# Editing an antibody against an acyl-CoA thioesterase

The target was an acyl-CoA thioesterase from Pseudomonadota.

Target sequence: MKFDWPVQVYWEDTDAGGVVYHSQYLNFMERARTEFLRSLGLMQTALRDDLGVLFVVRNIQIRFKKPANFDDALNVNTQLLKVGRSLLEFEQNIYRGDEHLIAAKVDVVCIGADSFKPVSIPSQMMSLLTL

Starting antibody Fv, numbered sequentially along each chain: VH: EVQLVESGGDLVKPGGSLKLSCAASRFLSNSLYASWVRQTPDKRLEWVATIYNNGINKYYPDSVKGRFTISRDNAKNTLYLQMSSLRSEDTAMYYCARPRNFALAYWGQGTSVTVSS VL: DVVMTQTPLSLPVSLGDQASISCRSSQSVQNLDGVSLLHWYLQKPGQSPKVLMYKATNRFSGVSDRFSGSGSGTDFTLKISRVEAEDLGVYFCSQTLGNPITFGAGTKLELK

Predicted complex (target, then binder):
Amino acid sequence: MKFDWPVQVYWEDTDAGGVVYHSQYLNFMERARTEFLRSLGLMQTALRDDLGVLFVVRNIQIRFKKPANFDDALNVNTQLLKVGRSLLEFEQNIYRGDEHLIAAKVDVVCIGADSFKPVSIPSQMMSLLTL
Amino acid sequence: EVQLVESGGDLVKPGGSLKLSCAASRFLSNSLYASWVRQTPDKRLEWVATIYNNGINKYYPDSVKGRFTISRDNAKNTLYLQMSSLRSEDTAMYYCARPRNFALAYWGQGTSVTVSS
Amino acid sequence: DVVMTQTPLSLPVSLGDQASISCRSSQSVQNLDGVSLLHWYLQKPGQSPKVLMYKATNRFSGVSDRFSGSGSGTDFTLKISRVEAEDLGVYFCSQTLGNPITFGAGTKLELK
């Protein structure tokens, strides 16, 4: 599954020189994962309320190839690579036009909303992830 | 408070069609799925349809598959059940329901469907 | 399909009694984490079913602590420690492990 999400860089995303802070790329990628899941009908509030589960990031591997600047129009490409028992593995890449700025792999884990411990992805979610 | 109000129940002849509506007091899209459950005159409860909030994933038991269609309009916060080829066995009180904690936790008051010659 | 069998079908009581209702499933209703997706409802006359318990043992918000649920896998029990008039009606168990969702036939709790 592939998904593209546009991001506009604002001053608040940058340092004094107009260069995007490394940590802001994590926020851009999180927005894209959120909108990817929303496009499948998997809103986190619905998952918490209806199924008592949440997704949290377990691991991020990120490579900073080229910087983004104030007023850049970015595209965050998100691909779901693997659906495990409790784990979703994403590949995320950030582009400015054809220019590849960020390469990342992101693992998120399904946890119980009350226990905060890993749980299996409910079958109700699996049916939406394997469309 | 979550409120669900069913409507559209009626007396129909066998082979007829009927469309039920369920109005929700809050964003229907905030529930992962919504369901129709019916209660037959012998008081047994039977699940009859589920639709996920993507509007695509729909599930039915064999007893109604091919005859009933569940749909939703998230902009109107409304769930629908289109029933066709109705049989006397479809006579029931029809409830819509929304989940919480894996259970069908919120139910409407129901709308009555009678299929009789 | 998972068949849900309730016993008894009718349970006459006096107010203040302890009541116990059984639900048995034809196959396990446990998910991969060992959680039983078994729920309990009360339907009073002229009303829609109202959820009491979820995942076998958890009371829904606003449900009296006189209600307790136990069991796992295939055998489940709902207990009422002191029956009050507002507890009278029909109790249903239900499983939501998968489709079809299925319900027990009900247990009518009524005055002797």
């Amino acid at each position: 599954m592939k998904f593209d999400w546009p991001v506009q860089v604002y001053w608040e995303d940058t340092d004094a020189g107009g260069v995007v802070y490394h940590s802001q790329y994590l926020n851009f990628m999180e927005r894209a994962r959120t909108e990817f899941l929303r496009s499948l009908g998997l809103m986190q509030t619905a998952l918490r309320d209806d199924l008592g589960v949440l997704f949290v990031v377990r691991n991020i591997q990120i490579r900073f190839k080229k910087p983004a600047n104030f007023d850049d129009a970015l595209n965050v490409n998100t691909q779901l690579l693997k659906v495990g028992r409790s784990l979703l593995e994403f590949e995320q890449n950030i582009y400015r036009g054809d220019e590849h700025l960020i390469a990342a792999k992101v693992d998120v884990v399904c946890i119980g909303a009350d226990s905060f411990k890993p749980v299996s992805i409910p079958s109700q979610m699996m049916s939406l992830l394997t469309l | 408070e979550v409120q669900l109000v069913e409507s559209g129940g009626d007396l129909v002849k066998p082979g007829g069609s009927l469309k039920l509506s369920c109005a929700a007091s809050r964003f229907l899209s905030n529930s992962l799925y919504a369901s129709w459950v019916r209660q037959t005159p012998d008081k047994r409860l039977e699940w009859v349809a589920t639709i996920y909030n993507n509007g695509i994933n729909k599930y039915y038991p064999d007893s109604v598959k091919g005859r009933f269609t569940i749909s939703r309009d998230n902009a109107k916060n409304t769930l629908y059940l289109q029933m066709s080829s109705l049989r006397s066995e479809d006579t029931a009180m029809y409830y819509c329901a929304r989940p919480r904690n894996f259970a069908l936790a919120y139910w409407g008051q129901g709308t009555s469907v009678t299929v009789s010659s | 399909d998972v068949v849900m069998t309730q016993t008894p079908l009718s349970l006459p009581v006096s107010l203040g009694d302890q009541a116990s209702i059984s639900c048995r499933s034809s196959q396990s209703v446990q998910n991969l984490d060992g959680v039983s997706l078994l729920h309990w409802y009360l339907q009073k006359p002229g009303q829609s079913p109202k959820v009491l318990m979820y995942k076998a043992t958890n009371r829904f918000s606003g449900v009296s602590d006189r209600f307790s649920g136990s069991g796992s896998g295939t055998d489940f029990t709902l207990k009422i420690s002191r029956v009050e008039a507002e507890d009278l009606g029909v109790y249903f168990c239900s499983q939501t492990l998968g489709n079809p969702i299925t319900f027990g036939a009900g247990t009518k709790l009524e005055l002797k």

All structures and binding outcomes here were computed, not measured.

## The heavy-chain loops around target D50

The first step was heavy-chain S31->Y, in CDR-H1, where serine grazed target A46 and D50. Predicted binding was weaker. Tyrosine only brushed the same residues, so its bulk apparently bought nothing.

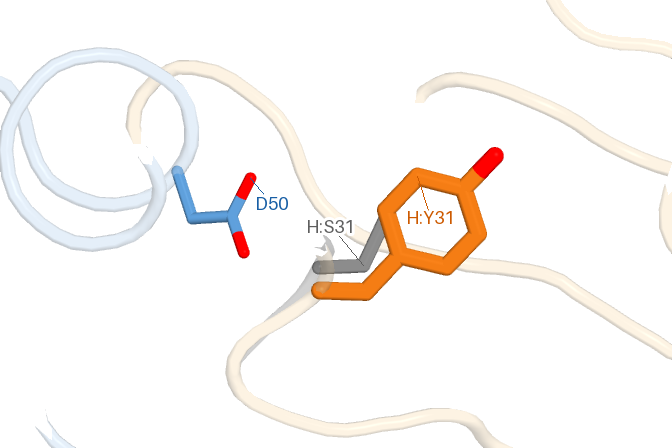
Heavy-chain S31->Y beside target D50, with the old side chain gray, the new one orange and target residues blue. Here and below, any dashes link polar atoms that lie close in one sampled model; only those that persist from model to model count as bonds in the text.

Next came heavy-chain Y33->V + N54->V. Y33 lay at the edge of target D50 and Q124, and N54 at the edge of L40 and L128. Predicted affinity decreased sharply. No reliable pose emerged, and neither edit could be blamed individually.

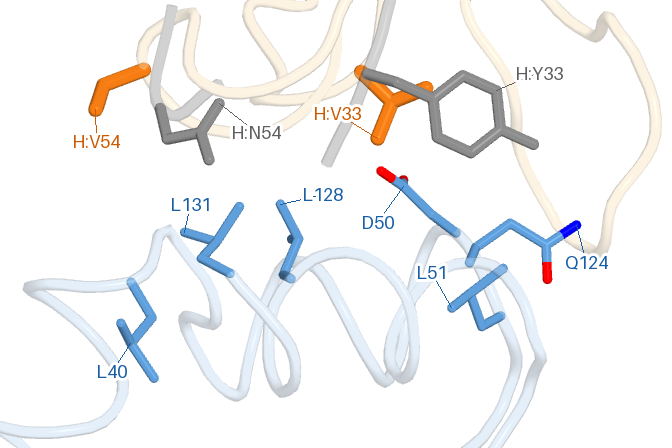
Heavy-chain Y33->V + N54->V overlaid on the earlier pose, near target L40, D50, Q124 and L128.

Heavy-chain F102->Y altered a CDR-H3 residue that packed against target L51, P122 and Q124 and made a backbone-to-backbone hydrogen bond with D50. It scored about level with the starting design in silico. Tyrosine kept every contact, and its hydroxyl found no partner.

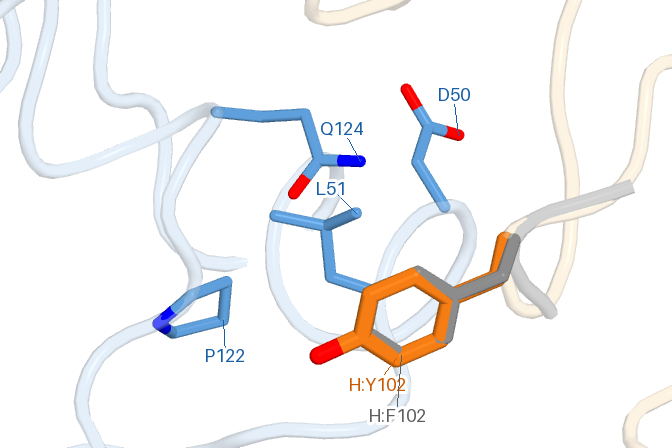
Heavy-chain F102->Y among target D50, L51, P122 and Q124.

Heavy-chain F102->V put a small branched side chain in the same spot. Predicted affinity increased, making this the current lead. Valine kept the D50 bond and L51 packing but gave up P122 and Q124, while heavy-chain Y33 settled against Q124. Perhaps the smaller residue let its neighbors fit better.

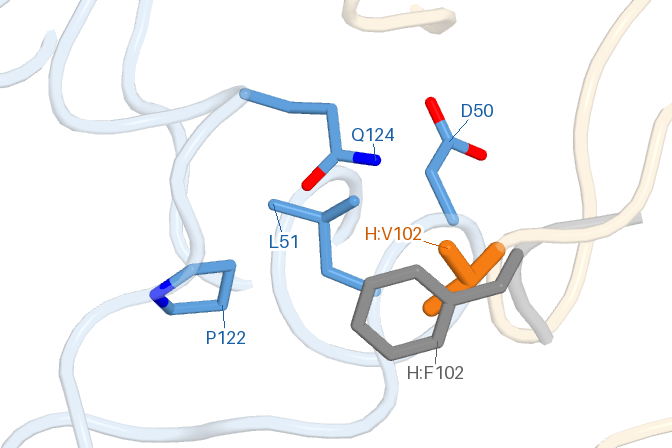
Heavy-chain F102->V with target D50, L51, P122 and Q124.

## CDR-H2 and its neighbors

Heavy-chain N53->Y replaced an asparagine that rested on target G41 and hydrogen-bonded to its backbone. Predicted binding was essentially unchanged, and the edit was left behind. Tyrosine reached M43 instead, and heavy-chain L32 picked up target L42, A46 and L47, while heavy-chain L32 and N54 lost L128. These trades may have canceled out.

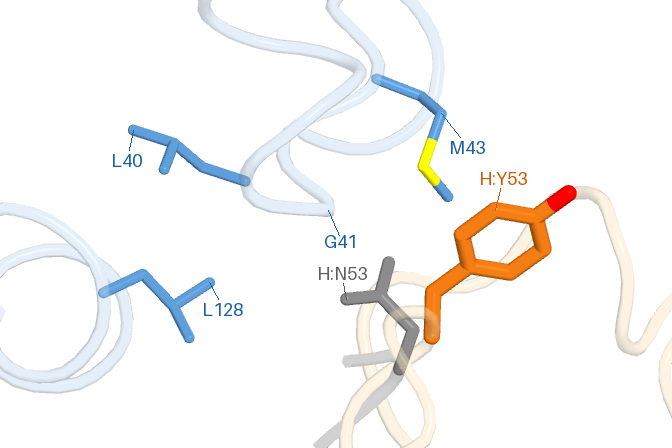
Heavy-chain N53->Y near target L40, G41, M43 and L128.

The next step combined heavy-chain Y52->F + N57->D + N101->Q + V102->Y. Y52 packed against target Q124 and L128, and N57 bonded to the S127 backbone. N101 made backbone bonds with D49 and D50, and V102 held D50 and L51. The variant badly underperformed the current lead in silico. Without a credible pose, the cause remained unclear.

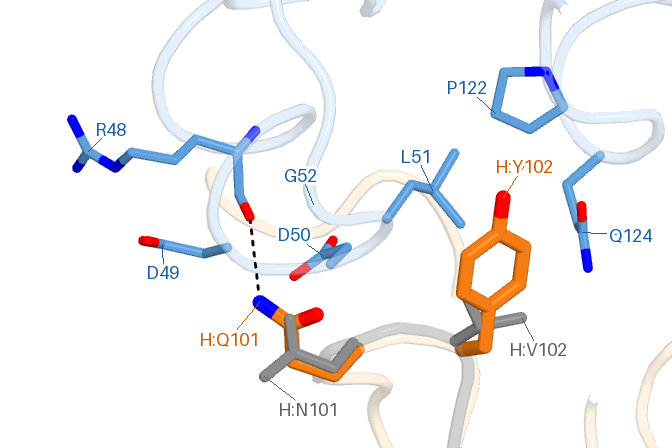
Heavy-chain N101->Q + V102->Y near target D49, D50, L51 and Q124.

Heavy-chain S31->K + V102->Y changed the serine skimming target D50 and the valine against L51. Predicted binding was much weaker. Again the complex could not be modeled with confidence, so no contacts explained the drop.

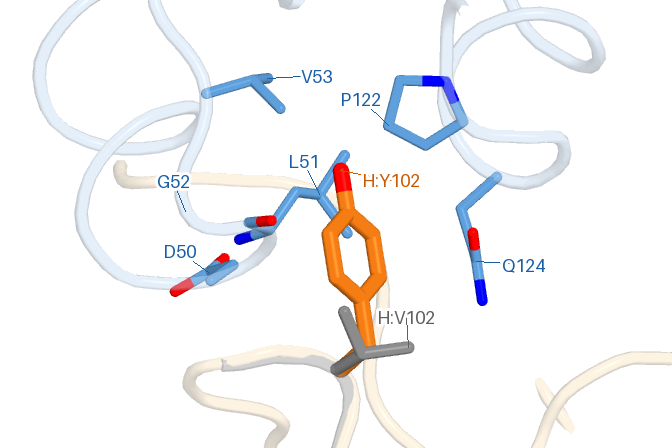
Heavy-chain V102->Y overlaid on the earlier pose, beside target D50, L51, P122 and Q124.

## Both chains, from target G41 to Q124

Heavy-chain N53->Y returned as N53->Y + light-chain L32->E. The asparagine sat on target G41, and the CDR-L1 leucine leaned on S120. This pair was expected to enhance affinity and became the current lead. Y53 covered G41 and M43, while E32 hydrogen-bonded to S120 and, through its backbone, to R85. Since N53->Y alone had been neutral, the glutamate probably mattered, by itself or with the tyrosine. A polar side chain plausibly suited the serine better than leucine did.

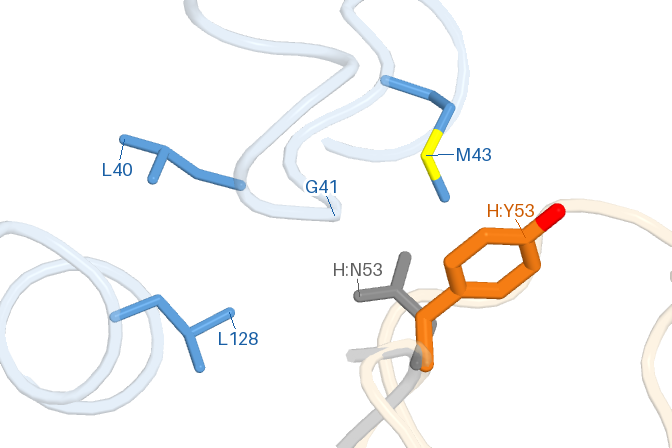
Heavy-chain N53->Y with target L40, G41, M43 and L128.

Heavy-chain V102->G + light-chain N99->L paired the residue on target D50 and L51 with a CDR-L3 residue lacking any lasting contact. Predicted affinity fell steeply, and no dependable pose was found. Glycine may have loosened the loop and uncovered L51, though the leucine could also have been responsible.

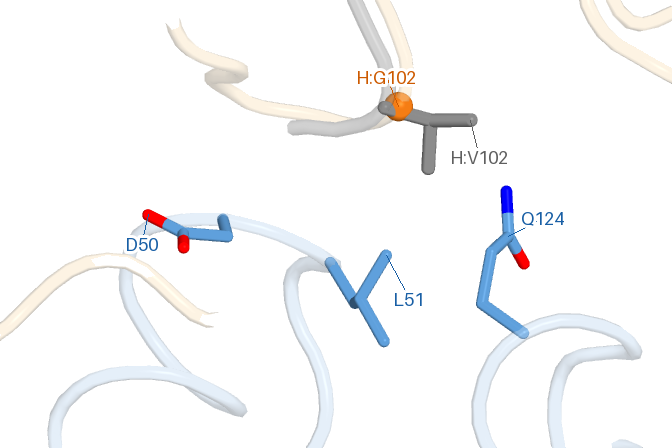
Heavy-chain V102->G near target D50, L51 and Q124.

Heavy-chain V102->Y was then tried alone, with valine still holding target D50 and L51. It outperformed the current lead in silico and replaced it. Tyrosine kept both contacts and took over Q124 from heavy-chain Y33, while heavy-chain R100 gained packing against D49. Valine had looked preferable earlier, so the best size here seemed to depend on the surrounding residues.

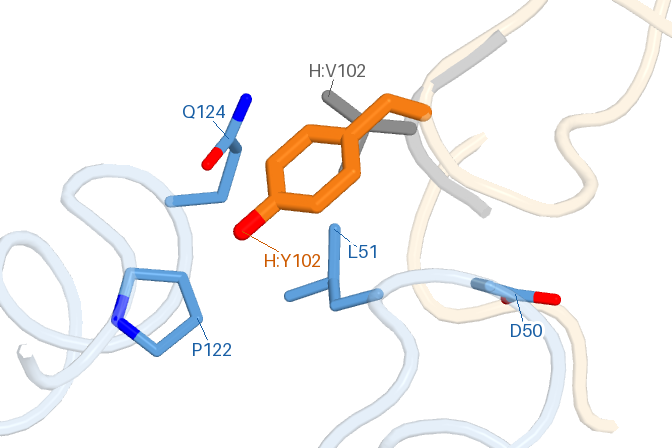
Heavy-chain V102->Y against target D50, L51, P122 and Q124.

Heavy-chain P99->L + R100->K + light-chain E32->D + L97->Y followed. P99 rested on target D50, and R100 packed on D49 and formed a salt bridge with D50. E32 bonded to S120 and R85, and L97 grazed S123. The set scored far below the current lead in silico. L99 still touched D50, but K100 lost the salt bridge, D32 lost S120, and Y97 made no stable contact. The shorter charged side chains may have fallen short of their partners, although no edit was isolated.

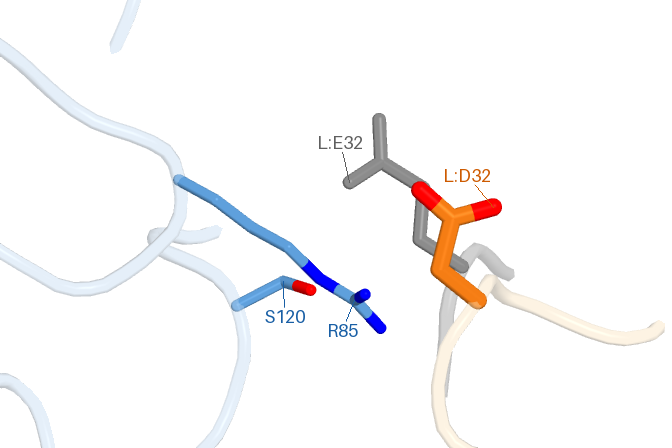
Light-chain E32->D beside target R85 and S120.

Light-chain D33->N neutralized an aspartate that formed a salt bridge with target R85, packed against V119 and S120, and hydrogen-bonded twice to S120. Predicted affinity held about steady, and the current lead stayed. Asparagine kept the packing and the bond to the S120 backbone. Light-chain E32 gained P122 and the S123 backbone, possibly offsetting the lost salt bridge and the loosening of heavy-chain L32 from target L42, A46 and L47.

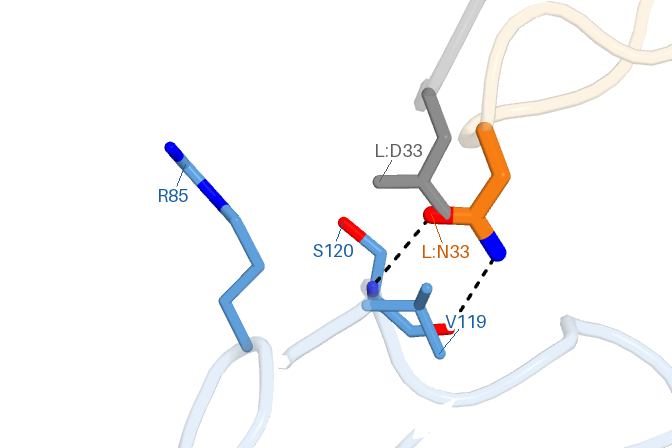
Light-chain D33->N with target R85, V119 and S120.

## CDR-H1 and the rim of the interface

Heavy-chain N30->V changed a residue in glancing contact with target M43 and A46. The edit was expected to reduce affinity. Valine did pack against M43, so the contacts did not account for the decline.

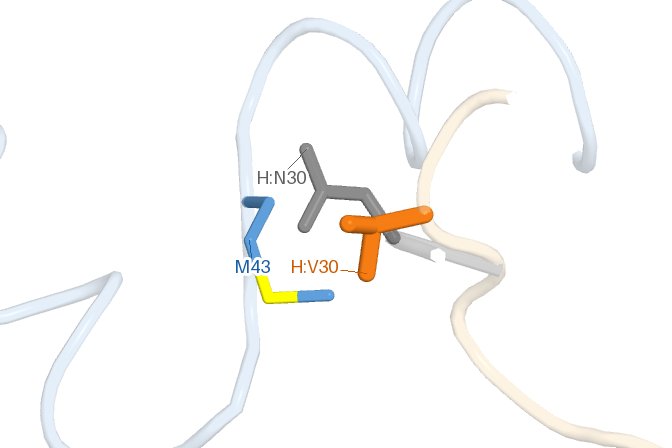
Heavy-chain N30->V next to target M43.

Heavy-chain Y33->M replaced a ring that only skimmed target Q124. Predicted binding weakened. Methionine packed against L51 and Q124 and gained a backbone bond to D50, but heavy-chain L32 lost target L42, A46 and L47. The preceding light-chain edit had tolerated that same loss, so the ring itself may have helped support the loop.

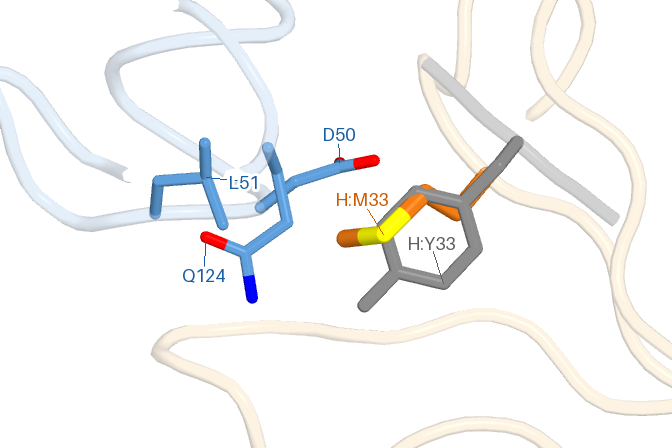
Heavy-chain Y33->M among target D50, L51 and Q124.

Then came heavy-chain S31->K + Y33->F + light-chain D33->N + P100->D. S31 brushed target M43 and D50, Y33 brushed Q124, D33 engaged R85, V119 and S120, and P100 had no regular partner. Predicted affinity increased, and all four edits entered the current lead. K31 formed a salt bridge with D50, N33 held the S120 backbone, and F33 and D100 made no persistent contacts. Light-chain E32 traded its S120 hydrogen bond for one to the S123 backbone. The new charge pair was a plausible contributor, but lysine was never tested alone and had appeared in an earlier, much poorer variant.

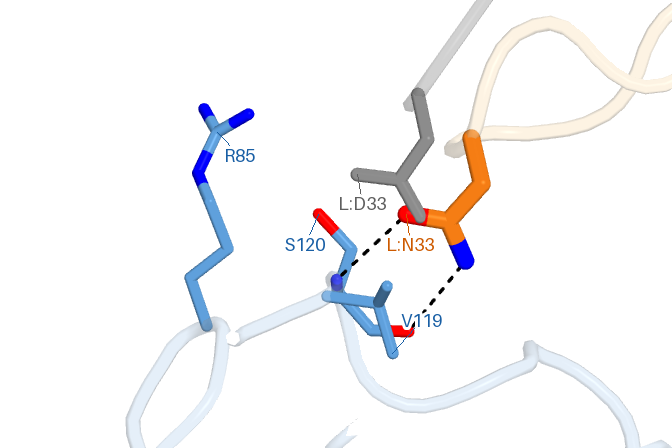
Light-chain D33->N near target R85, V119 and S120.

Heavy-chain Y53->V shrank the side chain lying across target G41 and M43. It scored below the current lead in silico. Valine reached only G41, and heavy-chain K31 lost its packing on D50. Valine offered neither tyrosine's reach nor asparagine's hydrogen bond, which may explain the result.

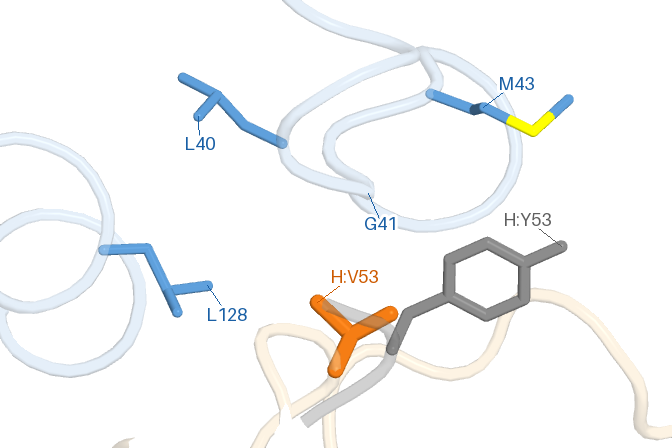
Heavy-chain Y53->V near target L40, G41, M43 and L128.

Light-chain L37->D altered a CDR-L1 residue with no sustained target contact. Predicted binding was far weaker. Aspartate made no such contact either, and the small gains elsewhere did not explain the fall. A charge here may have disturbed packing within the antibody.

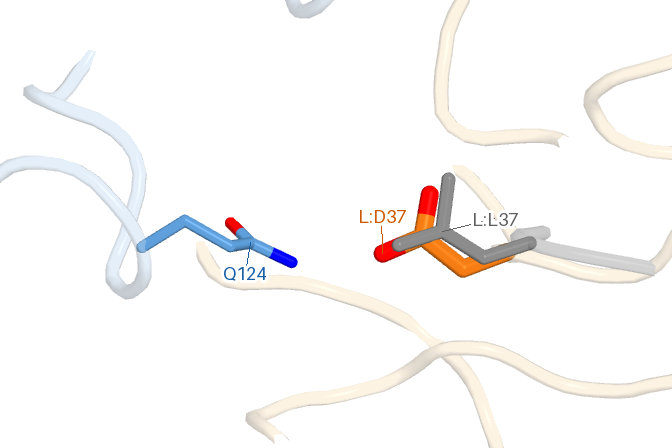
Light-chain L37->D with target Q124.

## What this target wants

The best design carried heavy-chain S31->K + Y33->F + N53->Y + F102->Y and light-chain L32->E + D33->N + P100->D. Its predicted binding was much stronger than the starting design's, with a confidently modeled interface.

Final sequences: VH: EVQLVESGGDLVKPGGSLKLSCAASRFLSNKLFASWVRQTPDKRLEWVATIYYNGINKYYPDSVKGRFTISRDNAKNTLYLQMSSLRSEDTAMYYCARPRNYALAYWGQGTSVTVSS VL: DVVMTQTPLSLPVSLGDQASISCRSSQSVQNENGVSLLHWYLQKPGQSPKVLMYKATNRFSGVSDRFSGSGSGTDFTLKISRVEAEDLGVYFCSQTLGNDITFGAGTKLELK

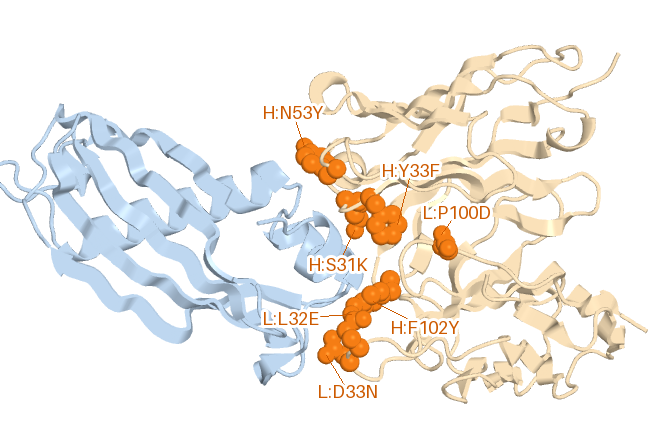
The final complex, with the target pale blue, the antibody pale orange and changed side chains as orange spheres.

The predictions favored an interface centered on target D50, held by backbone bonds from heavy-chain L32, N101 and Y102 and a salt bridge from K31. Hydrophobic side chains suited the surface around it: heavy-chain L32 on target A46, L47 and L51, Y52 on Q124 and L128, and Y53 on G41 and M43. Heavy-chain 102 needed to cover L51, with valine or tyrosine preferred depending on context. Along target S120 to S123, the models favored polar residues, namely glutamate at light-chain 32 and either aspartate or asparagine at 33.

They disfavored valine at heavy-chain 30 and 53, tyrosine at 31, methionine in place of the ring at 33, and aspartate at light-chain 37. Glycine at heavy-chain 102 and shorter charged residues at heavy-chain 100 and light-chain 32 also warranted caution, though they were tried only in combinations.